Scientist: The target is ribosome-binding factor A from Eggerthellaceae: MKKTNRKVDEQAKVEISNILMFEVSDPRLQFVTITGCKVSFDRAYAEVFYTTTPDNYADAEIALGKAKGHIRSVMARNLDWKKAPELRFRLDETIDNAVRIENQIESERERFGYDSEESEEGEL

The starting nanobody, numbered sequentially along its chain, is: EVQLVESGGGLVQPGGSLRLSCAASGRIVRPLQEAWYRQAPGKGRELVAGIVPQMITKYADSVKGRFTISRDNAKNTLYLQMNSLRPEDTAVYYCVALLLVPLPDDPSDFTTEIYWGQGTLVTVSS

Every structure and outcome here is a prediction, and none rests on a binding measurement.

The first variant is M55→K in the binder's CDR2, where the methionine only grazes target K13. What happens?

Colleague: The swap is predicted to be neutral, so the starting design remains the incumbent. The lysine makes no lasting contact with the target, which suggests that neither side chain contributes much here.

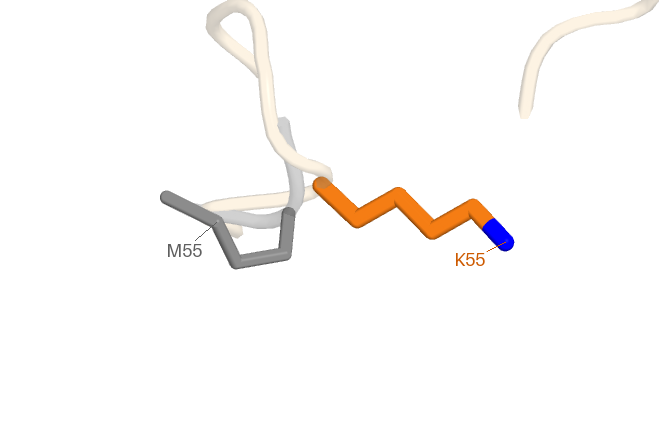
Binder M55→K, with the old binder laid onto the new pose, the old side chain gray and the new one orange; target residues, blue in close-ups, are too distant to draw. In every panel, a dashed line is a polar contact in that particular model; a bond that most other predictions lack is treated as absent in the text.

Scientist: What about I114→Y in CDR3? The isoleucine rests against target F31 and T53.

Colleague: That is a predicted loss. The variant has no reliable modelled placement, so its contacts cannot be read. Possibly the space that holds isoleucine is awkward for a longer aromatic side chain.

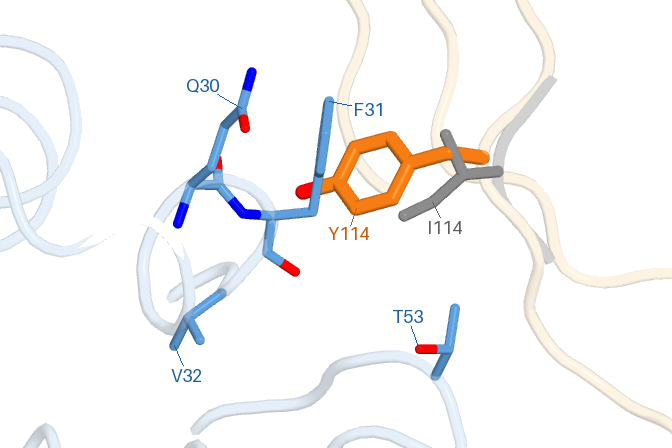
Binder I114→Y, laid onto the earlier design's pose, with target Q30, F31, V32 and T53.

Scientist: D109→K reverses a charge in CDR3, at an aspartate with no consistent target contact. How does it fare?

Colleague: It brings a large predicted gain and becomes the incumbent. The binder shifts on the target, yet the lysine has no consistent partner either, so the contacts don't explain the result. Longer-range electrostatics or a changed loop conformation might contribute.

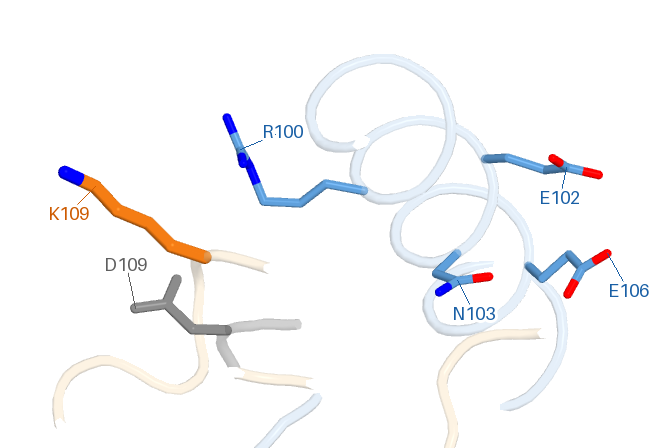
Binder D109→K with target R100, E102, N103 and E106.

Scientist: With K109 carried forward, what does G50→W do? This CDR2 glycine just brushes target M21 and F22.

Colleague: It is strongly disfavored by the calculation. The tryptophan lies against target S17 and M21, but the binder moves, and its Q33 loses a hydrogen bond to the backbone of target Q30. The ring probably needs more room than the incumbent's arrangement offers.

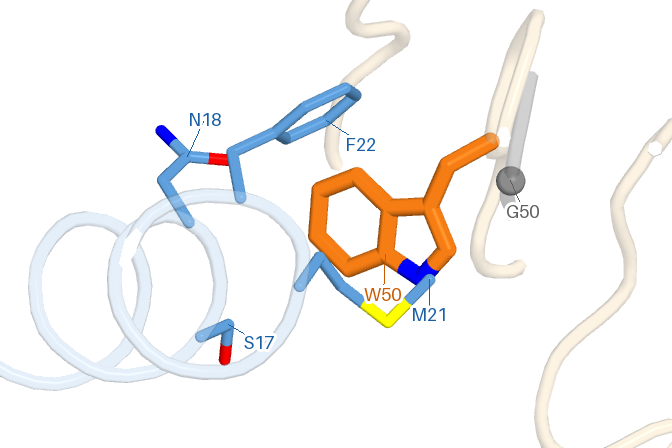
Binder G50→W with target S17, N18, M21 and F22.

Scientist: In CDR1, that glutamine touches target M21 and hydrogen-bonds to both target T33 and the Q30 backbone. How about Q33→N?

Colleague: The swap is predicted to be deleterious. In a shifted pose, asparagine bonds to and sits against target T33, but the Q30 bond and M21 contact are gone. It has the same amide on a chain one carbon shorter, so it likely lacks the reach.

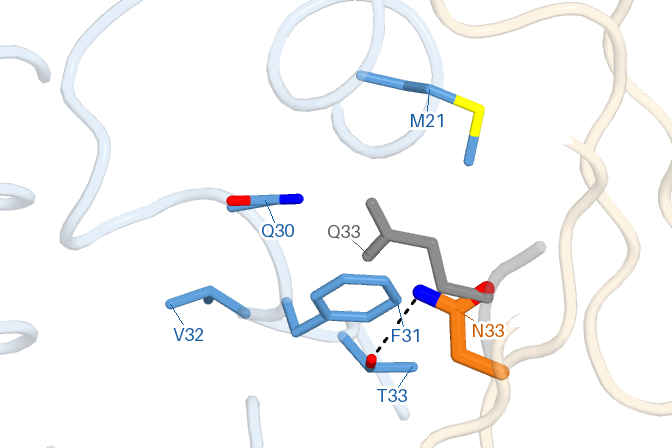
Binder Q33→N with target M21, Q30, F31, V32 and T33.

Scientist: And G50→Y, at the binder glycine that skims target M21 and F22?

Colleague: A large predicted loss. The tyrosine finds no stable contact and the pose changes. Binder Q33 and Y37 lose their hydrogen bonds to target Q30, and binder K58 leaves target F22. Both aromatic swaps displace the binder, suggesting that glycine's small size allows a close approach.

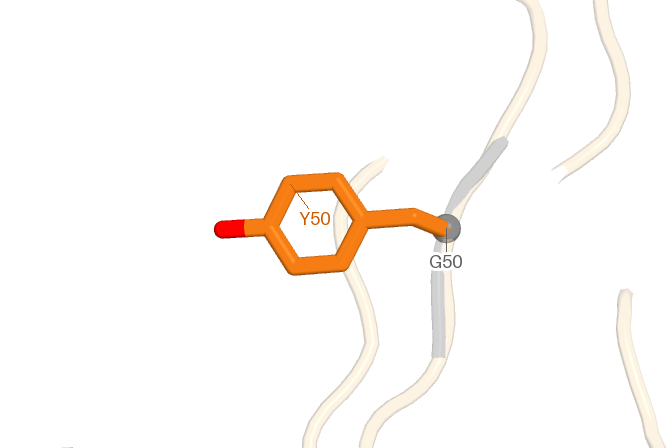
Binder G50→Y, with the old binder laid onto the new pose and no target residue near enough to draw.

Scientist: Q33→L puts a hydrocarbon in place of the glutamine that meets target M21, Q30 and T33. What is the outcome?

Colleague: It is predicted to be very harmful, and no dependable pose emerges. Leucine's side chain cannot form hydrogen bonds, which is a plausible cause, though there are no contacts to confirm it.

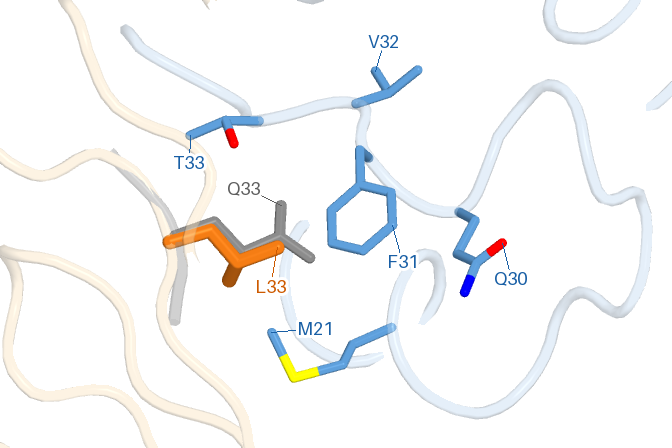
Binder Q33→L, laid onto the earlier design's pose, with target M21, Q30, F31, V32 and T33.

Scientist: What of Q33→M, replacing the same contacts to target M21, Q30 and T33 with an unbranched, nonpolar side chain?

Colleague: The calculation strongly disfavors it. Methionine nestles against target M21, F31 and T33 but makes neither hydrogen bond. Asparagine keeps one bond and costs less than either nonpolar residue, so polar bonding seems to matter more here than packing alone.

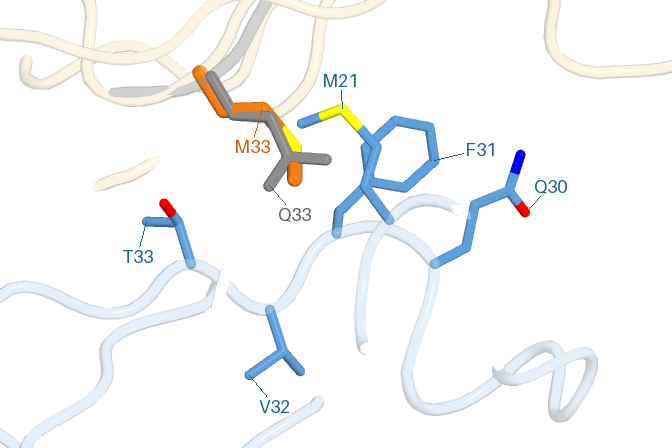
Binder Q33→M with target M21, Q30, F31, V32 and T33.

Scientist: In CDR3, L98 lightly touches target F31, T33 and T53. How does L98→Y do?

Colleague: The predicted loss is large, and the binder cannot be placed with confidence. Light contact need not mean spare room: a rigid ring may crowd this spot or bury its hydroxyl without a partner.

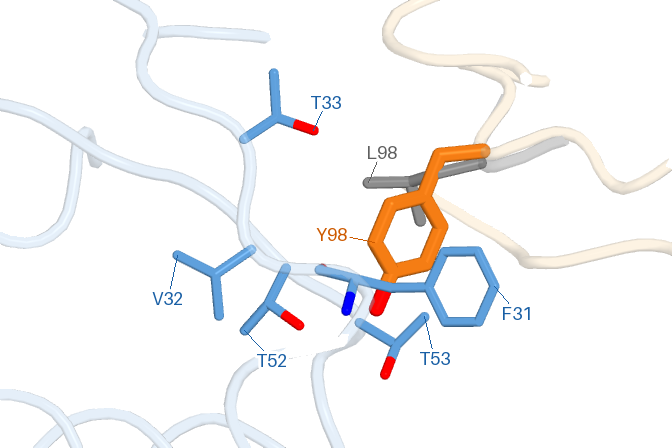
Binder L98→Y, laid onto the earlier design's pose, with target F31, V32, T33, T52 and T53.

Scientist: And V52→K in CDR2, where the valine makes only glancing contact with target M21?

Colleague: That is predicted to be highly deleterious. The lysine settles against target M21, while binder Q33 loses its contact with that methionine. The longer chain may compete with its neighbor, and its charge may be costly beside a nonpolar surface.

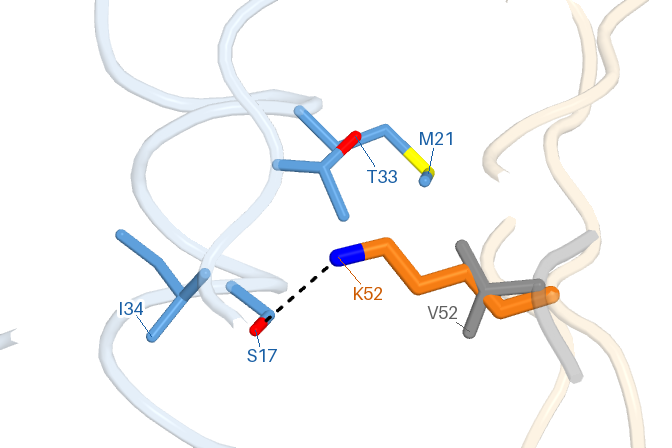
Binder V52→K, with the old binder laid onto the new pose, beside target S17, M21, T33 and I34.

Scientist: V96→L adds one carbon to a CDR3 valine that sits against target F31. What follows?

Colleague: A large predicted loss, with no trustworthy pose to inspect. Both residues are hydrophobic, so size and branching are the likely issue. The fit around target F31 may be too snug for leucine.

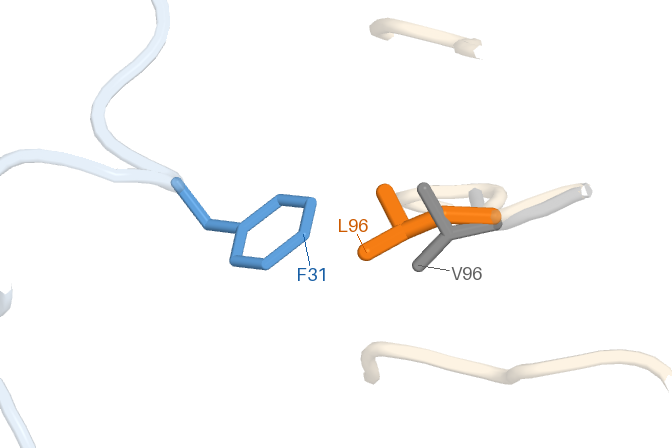
Binder V96→L, laid onto the earlier design's pose, with target F31.

Scientist: In the incumbent, F110 of CDR3 grazes target D96 and V99. What does F110→K do?

Colleague: It is predicted to be helpful, and the new incumbent carries both K109 and K110. The backbone of K110 hydrogen-bonds to the backbones of target N97 and A98, with a further bond to N97. Since these bonds use the binder's main chain, the benefit may come from how the loop lies once the ring is gone, more than from the charge.

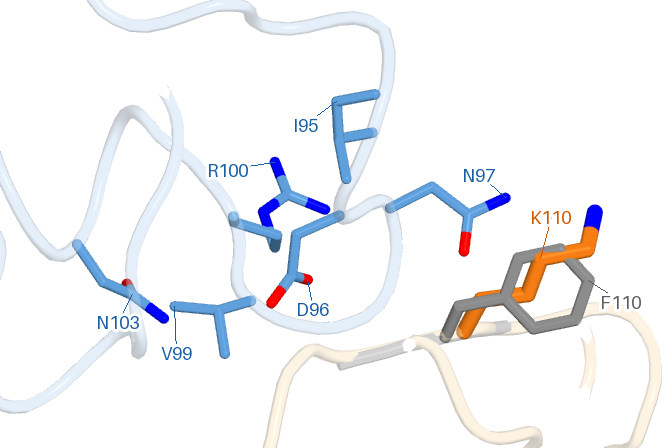
Binder F110→K with target I95, D96, N97, V99, R100 and N103.

Scientist: Binder K109 now leans on target A98. How does K109→H compare?

Colleague: It is disfavored by the calculation, so lysine stays. Histidine contacts target N97 instead. Binder Y37 gains packing against target Q30, but binder T111 loses its hydrogen bond to target D96. Lysine, flexible and positive, may suit this loop better than either aspartate or a mostly uncharged ring.

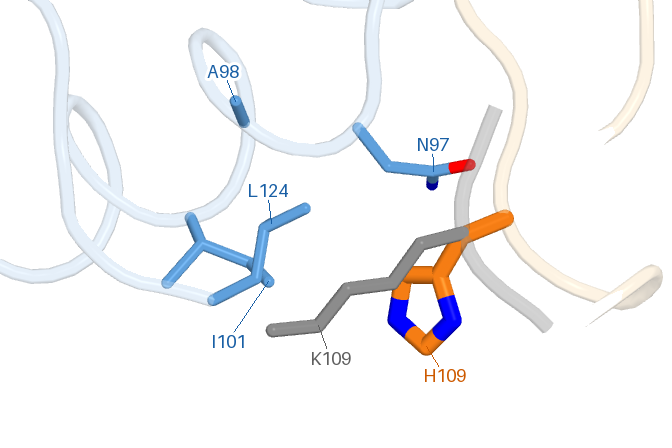
Binder K109→H with target N97, A98, I101 and L124.

Scientist: Nearby, binder T112 hydrogen-bonds to the backbone of target T52. What about T112→Y?

Colleague: The swap is predicted to be very harmful and leaves the pose uncertain. Tyrosine also has a hydroxyl, but holds it much farther from the main chain, so it probably cannot reproduce threonine's close bond.

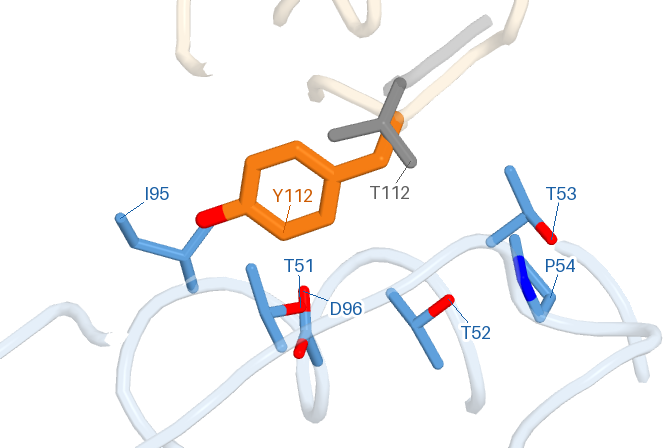
Binder T112→Y with target T51, T52, T53, P54, I95 and D96.

Scientist: In CDR2, K58 lies along target N18 and F22. How does K58→L fare?

Colleague: It is a predicted gain and joins the incumbent. Leucine fits against target S17, N18 and M21. Elsewhere, binder Q33 and P53 gain packing against target T33, and binder A60 against target F22. A compact, uncharged side chain likely suits this partly hydrophobic helix face and lets its neighbors settle closer.

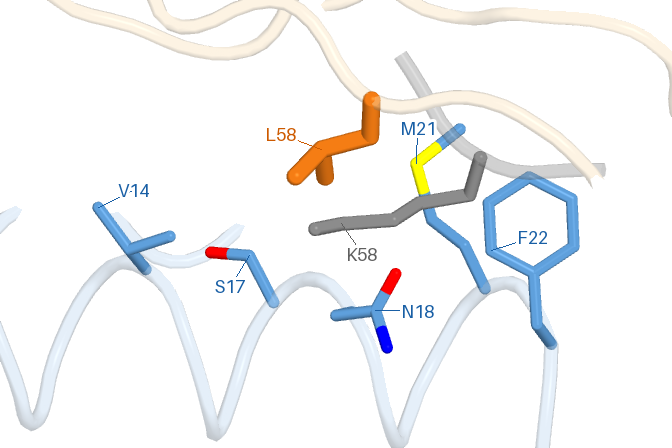
Binder K58→L with target V14, S17, N18, M21 and F22.

Scientist: Which design is best overall?

Colleague: The one with K58→L + D109→K + F110→K, a large predicted gain over the start, with a confidently modelled interface: EVQLVESGGGLVQPGGSLRLSCAASGRIVRPLQEAWYRQAPGKGRELVAGIVPQMITLYADSVKGRFTISRDNAKNTLYLQMNSLRPEDTAVYYCVALLLVPLPDDPSKKTTEIYWGQGTLVTVSS

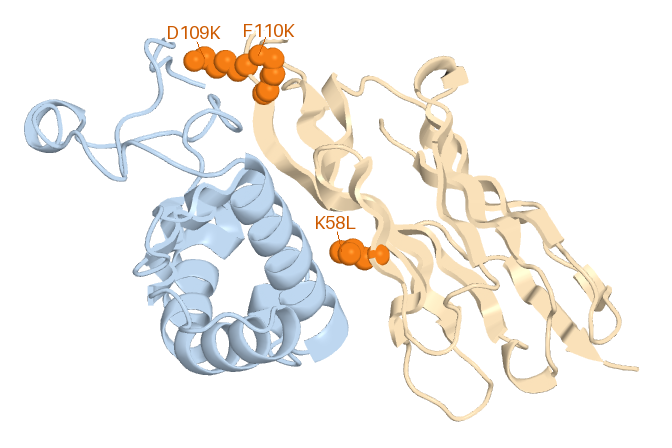
The whole final complex, with the target pale blue, the binder pale orange and side chains that differ from the start as orange spheres.

Scientist: So what does this target want from a binder?

Colleague: The predictions favor nonpolar cover on two patches. Binder L47, I56, L58 and A60 meet the target helix bearing V14, M21 and F22, with leucine preferred to lysine at 58. Binder V96, I114 and W116 gather around target F31, where valine and isoleucine are favored over the larger replacements tried.

They also favor polar groups with suitable reach: glutamine at binder 33 for target T33, and threonine at binder 112 for the backbone of target T52. Binder Y37 bonds to target Q30, and binder Q54 and the P53 backbone to target K13, though no swap tests those positions.

Along target I95 to A98, the calculation prefers lysines at binder 109 and 110, with main-chain bonds from K110, a bond from binder T111, and packing from binder L32, L100 and L103.

The predictions argue against aromatic bulk at binder 50, 98, 112 and 114, leucine at 96, lysine at 52, and a shorter or nonpolar side chain at 33.